# Fitting a minibinder to a hydrophobic patch with an acidic rim

How do you cover a greasy helical surface that is bordered by negative charges? That was the problem posed by this site on an acyl carrier protein from Actinomycetes. All structures here were predicted, and each outcome came from comparing computed interface scores, with nothing measured.

Target sequence: MLVSDRLRRVFIAALELEEDVEVLELRHGGHPRWDSLGHLALLVAIEDEFEVEIDSEQLISIDSFPMALKILADLGIADHAGSSKSSGVESPPL

Starting 64-residue binder: PPLPPEELERRRRRLFVALVLAYAAVRRGESPEVARDAIRELAELDPDEAERARIFFEELARRQ

The two are predicted to dock like this:
């Protein structure tokens, strides 16, 4: 399962969202489910799912799904093999 | 009396940072009391949310 798919499931479960939610539009403070309690639940769920301990400054920066995905990638948890090209190196043009 | 929307947003943003820092501290093994002031301030905005946050930090401390 892609890291992005796993993270999407974490957001939906932790914030009690509908399965058809557009996760790219979610913002801390912009969605009623992403309040103070929802945020704490989200942080626990992210660290439990990916078995990581995220630094406090990075945790503060998680205000959106793309930011959470970027932080996981910075920790080496990313969709690399053949699906997302997220290794930081694009395929050669030829 | 209700707070102006802009002041409410500023308080919630400050509490967001405070609660994240408390989360990281308690996860490292510090007392859940580090969250006490932030939870008290949250209770001025939403008592039910604050009670859930208090329970969250107590449970977090027990996991560690």

The target offered L37, L40, L43, V44, L59 and I60, edged by D35, E47, D48 and E53. The binder met them mainly with its first and third helices. Each trial made one or more swaps in the parent sequence, meaning the best binder so far, and only improvements were carried forward.

## The hydrophobic center and the first helix

Trial 1, F to H at position 56, was inferior by the score. The phenylalanine had rested on target L40 and V44, whereas histidine touched L37 and L40. A smaller, more polar ring probably covered this greasy stretch less well.

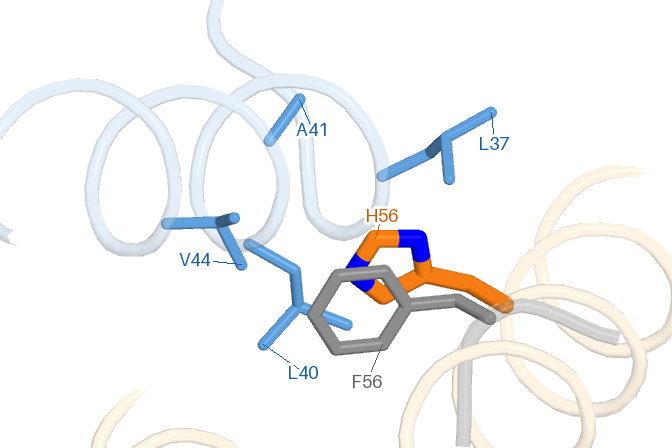
F to H at position 56, with the old side chain gray, the new one orange, and target L37, L40, A41 and V44 blue. These views use one predicted model apiece and draw its polar contacts as dashes; the text goes by what most predictions agree on, which may be fewer bonds.

Trial 2 combined V to F at position 20 with R to I at position 27 and was expected to hurt badly. Binder V20 had nestled among target H39, L43, L59 and I60, while binder R27 formed salt bridges with target E47 and E53. The variant could not be placed reliably, leaving crowding and lost charge pairing as guesses.

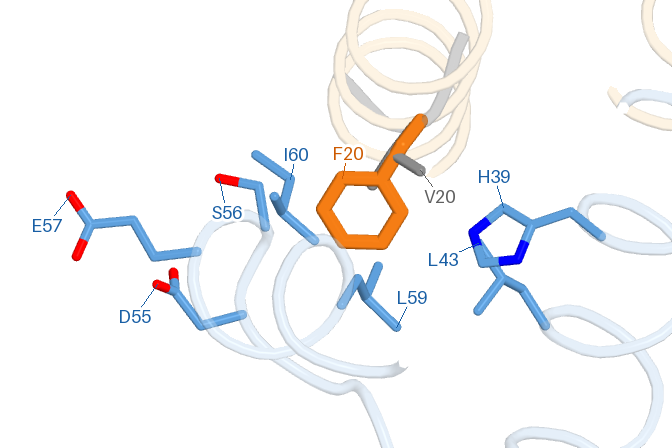
V to F at position 20, overlaid on the parent's pose near target H39, L43, L59 and I60.

In trial 3, V to R at position 20 was far inferior by the score. No dependable complex emerged, but a long, charged side chain seemed a poor match for valine's largely nonpolar pocket.

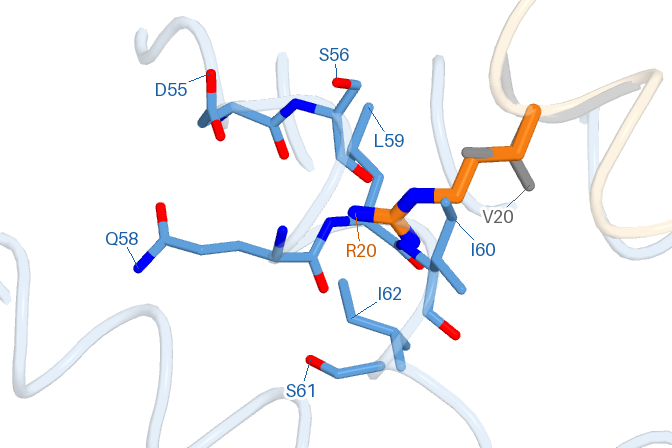
V to R at position 20, overlaid on the parent's pose near target S56, L59 and I60.

Trial 4 swapped R to L at position 12, L to A at position 21 and A to E at position 24, a set expected to hurt. Binder R12 had lacked a steady partner, while binder L21 and A24 had touched target I60 and S56, respectively. The new arrangement was uncertain, and no single swap could be blamed.

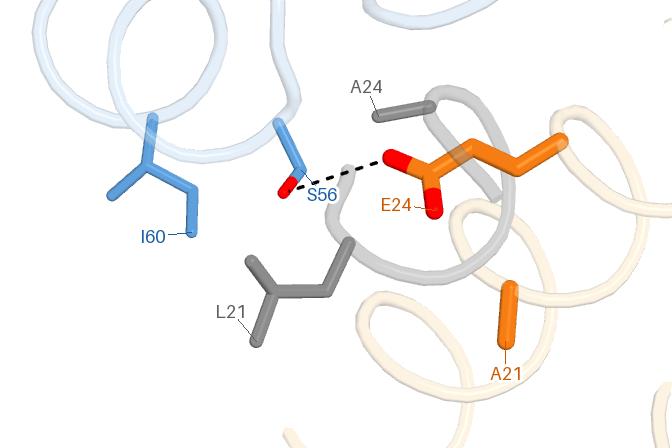
A to E at position 24 and L to A at position 21, with target S56 and I60.

Trial 5, R to G at position 27 plus L to I at position 42, was far inferior by the score. Glycine could reproduce neither arginine's salt bridges nor its hydrogen bond to the backbone of target I54, and may have loosened the helix. Binder L42, on the second helix, had touched target S36. The prediction was too doubtful to show what survived.

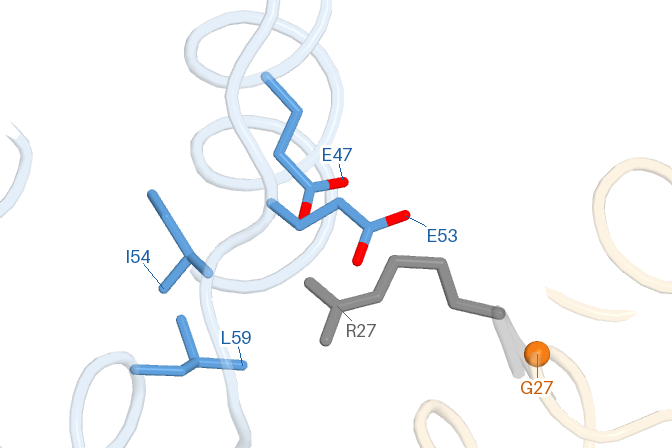
R to G at position 27, with target E47, E53 and I54.

## The edges of the patch and their neighbors

Swapping R to H at position 52 in trial 6 left the score about level. Both side chains leaned on target L37, suggesting that this contact did not require arginine. The parent sequence kept R52.

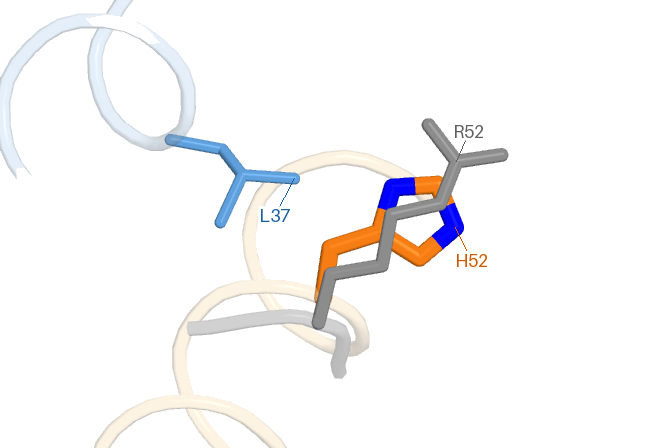
R to H at position 52, with target L37.

Trial 7, L to R at position 21, was far superior by the score. Leucine had rested against target I60, while arginine only grazed S56 and I60. Binder R27 also shifted, gaining a salt bridge to target D48 but losing its packing on E47 and its hydrogen bond to I54. Positive charge plausibly suited the acidic surroundings, although the contacts did not explain so large a gain. R21 entered the parent sequence.

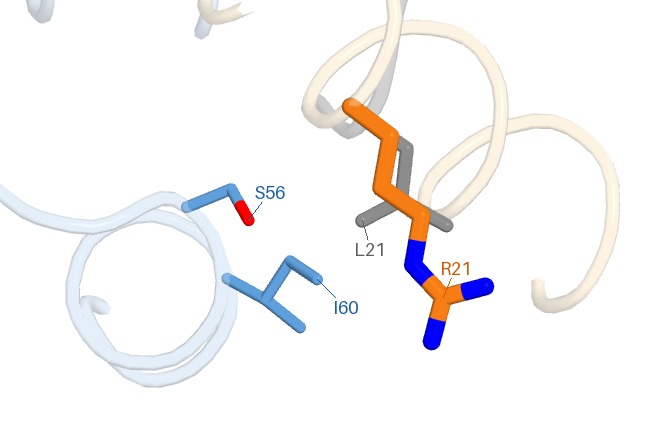
L to R at position 21, with target S56 and I60.

Trial 8 made three swaps, E to D at position 49, F to I at position 56 and R to A at position 63, and was expected to hurt greatly. Binder E49 had sat on target L37 near the like-charged D35, binder F56 had covered target L40 and V44, and binder R63 had brushed target D48. Losing the aromatic ring may have mattered, but there was no trustworthy structure to check.

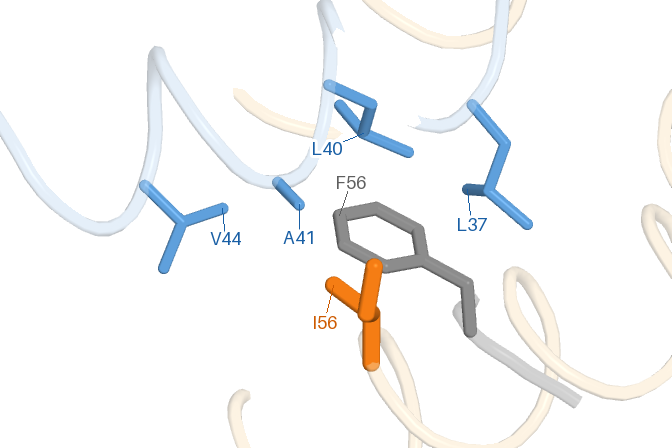
F to I at position 56, with target L37, L40 and V44.

In trial 9, L to A at position 19, R to V at position 21 and R to I at position 27 were together far inferior by the score. Binder L19 and R21 had made only glancing contacts, while binder R27 had paired with target E47 and D48. The binding mode was unresolved, though removing two positive charges facing an acidic target was a plausible cost.

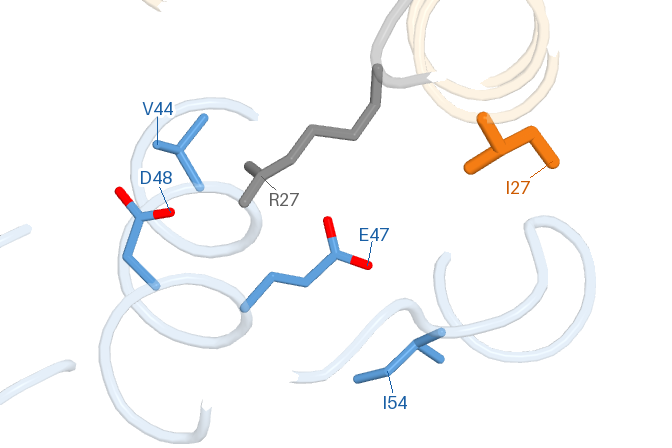
R to I at position 27, overlaid on the parent's pose near target E47 and D48.

Trial 10 brought Y to E at position 23, E to A at position 49 and F to L at position 57, and was expected to hurt severely. Binder Y23 had spanned target L43, V44 and L59 and hydrogen-bonded to E47, while binder F57 had covered target L40. The variant found no convincing placement, perhaps because it lost aromatic surface and put an acid beside target E47.

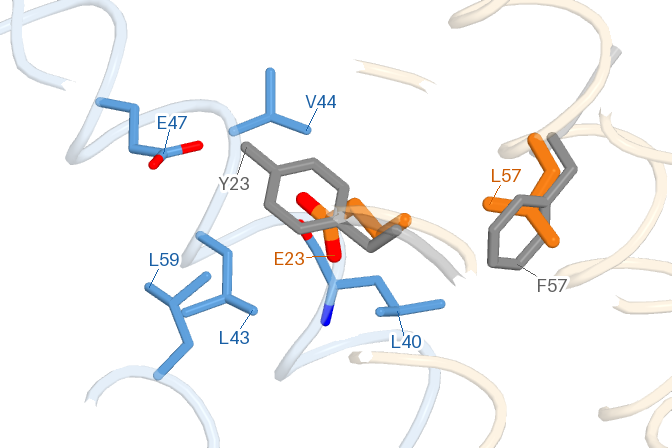
Y to E at position 23 and F to L at position 57, overlaid on the parent's pose near target L40, L43, V44 and E47.

Trial 11, E to N at position 49, made little difference to the score and was not kept. Asparagine still touched target L37 and removed the like-charge encounter with target D35, so relieving that repulsion was apparently not enough.

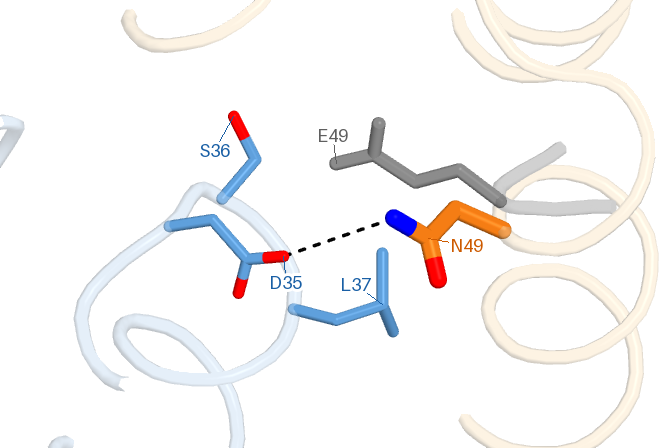
E to N at position 49, with target D35, S36 and L37.

## The aromatic contacts and their surroundings

Trial 12 joined F to H at position 16, A to V at position 24 and L to Y at position 60, and was superior by the score. Histidine kept phenylalanine's contacts with target H28 and H39, and traded packing on target I60 for a hydrogen bond to its backbone. Valine stayed on target S56, and tyrosine reached target V44, where leucine had made no steady contact. Binder R27 regained its hydrogen bond to target I54 and let go of D48. All three swaps entered the parent sequence.

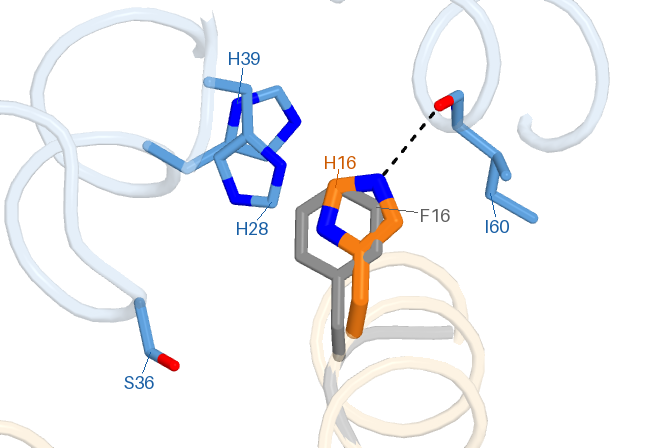
F to H at position 16, with target H28, H39 and I60.

In trial 13, V to E at position 24 with F to L at position 56 was expected to hurt a great deal. Glutamate added hydrogen bonds to target S56 but approached the acidic D55. Leucine kept target L37 and L40 while exchanging V44 for A41. Repulsion, poorer coverage or both could have been responsible.

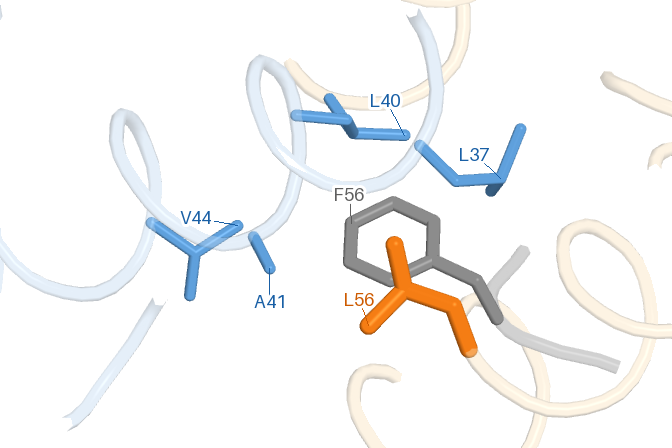
F to L at position 56, with target L37, L40, A41 and V44.

Trial 14, L to V at position 19 and R to Y at position 52, was far inferior by the score. Binder L19 had only skimmed target S36 and L40, and binder R52 had leaned on target L37. These modest contacts did not explain the drop, and the new complex was too uncertain to interpret.

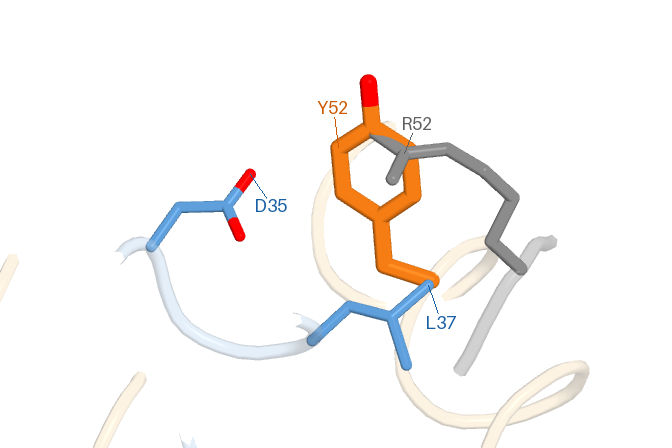
R to Y at position 52, overlaid on the parent's pose near target D35 and L37.

The lone swap in trial 15, Y to M at position 60, was expected to hurt sharply. Methionine lost the contact with target V44, and the salt bridge from binder R63 to target D48 disappeared too. This suggested that tyrosine both covered the patch and steadied the end of the third helix.

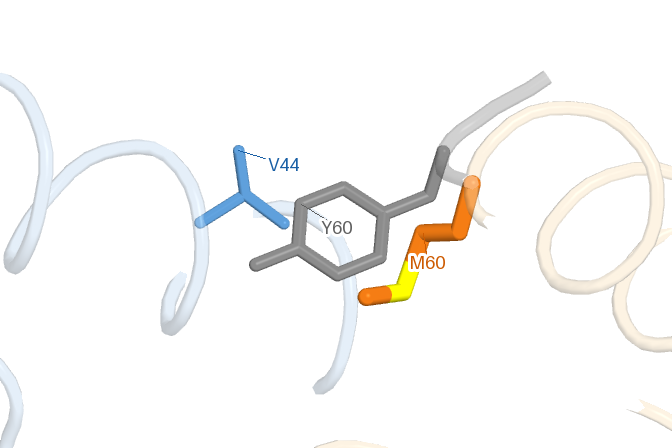
Y to M at position 60, with target V44.

Trial 16 swapped Y to W at position 23 and was far inferior by the score. Tryptophan still lay against target L43, V44, E47 and L59, but lacked the hydrogen bond to E47. That pointed to tyrosine's hydroxyl, although the extra bulk may also have counted.

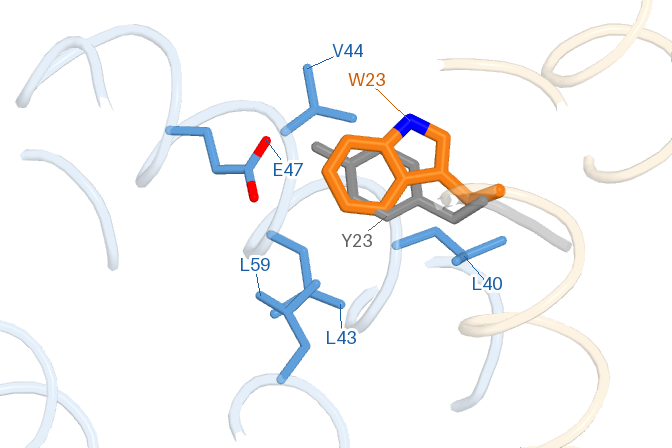
Y to W at position 23, with target L43, V44, E47 and L59.

Together, Y to H at position 23, F to L at position 56 and R to E at position 63 were expected to hurt heavily in trial 17. The swaps shrank two side chains that had covered target V44 and reversed the charge that had paired with target D48. Without a reliable model of the complex, each remained a possible cause.

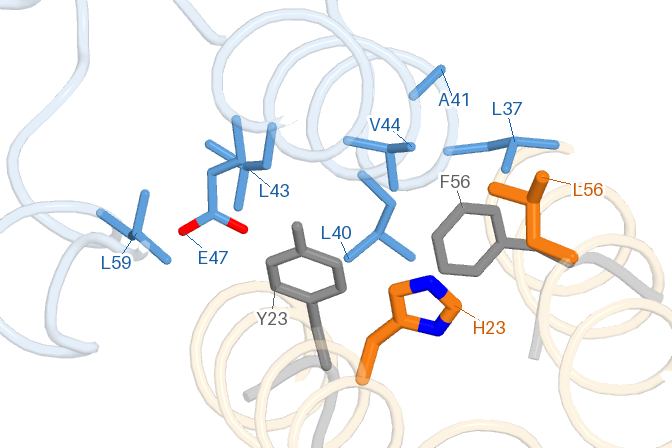
Y to H at position 23 and F to L at position 56, overlaid on the parent's pose near target L40, V44 and E47.

## The corner at target D35 and L37

Trial 18, R to Y at position 12 with E to M at position 49, was superior by the score, and both swaps were kept. Neither residue at binder position 12 had a steady target contact. Glutamate had hydrogen-bonded to target S36 while sitting near the like-charged D35, whereas methionine lay against D35 and L37. Binder A53 also reached target L37, and binder H16 moved its hydrogen bond from target I60 to S36. Since asparagine at position 49 had changed little, added nonpolar contact seemed a likelier explanation than charge removal alone, but neither swap was tested separately.

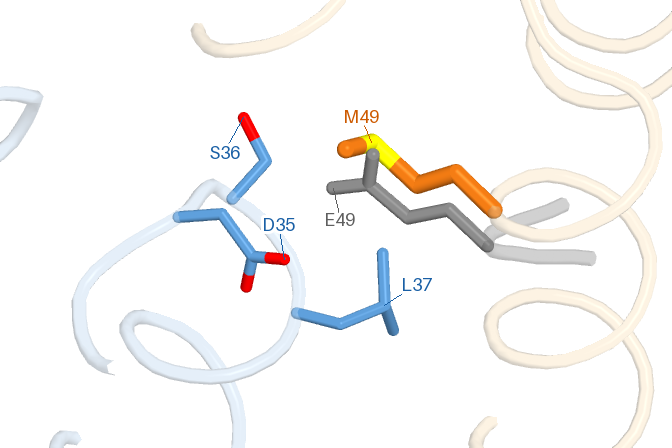
E to M at position 49, with target D35, S36 and L37.

## The whole interface

The best design came from trial 18 and was far superior to the start by the score, with a confidently predicted interface. Its new residues were Y12, H16, R21, V24, M49 and Y60.

Final sequence: PPLPPEELERRYRRLHVALVRAYVAVRRGESPEVARDAIRELAELDPDMAERARIFFEEYARRQ

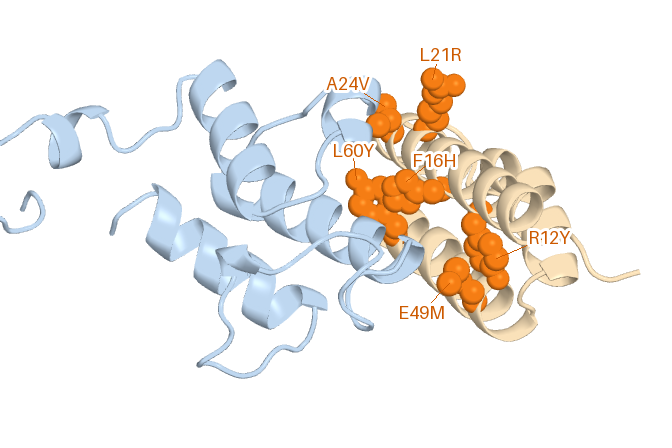
The final complex, with the target pale blue, the binder pale orange and the side chains changed from the start as orange spheres.

In the center, the predictions favored a compact nonpolar residue at binder position 20, facing target L43, L59 and I60. They favored tyrosine at binder position 23, with its hydroxyl on target E47, and phenylalanine at 56 and tyrosine at 60 to cover the target's L37, L40 and V44 strip.

At the rim, they favored positive charge. In the final model, binder R21, R27, R52 and R63 paired with target E57, E47, D35 and D48, respectively, though only R21 was shown to help in isolation and histidine had been tolerated at position 52. Binder H16 and M49 fitted the far end of the site, with support only from combined swaps.

The predictions disfavored arginine at binder position 20, tryptophan at 23, histidine at 56 and methionine at 60. Every combination that removed binder R27 or put glutamate at position 24 was also expected to hurt.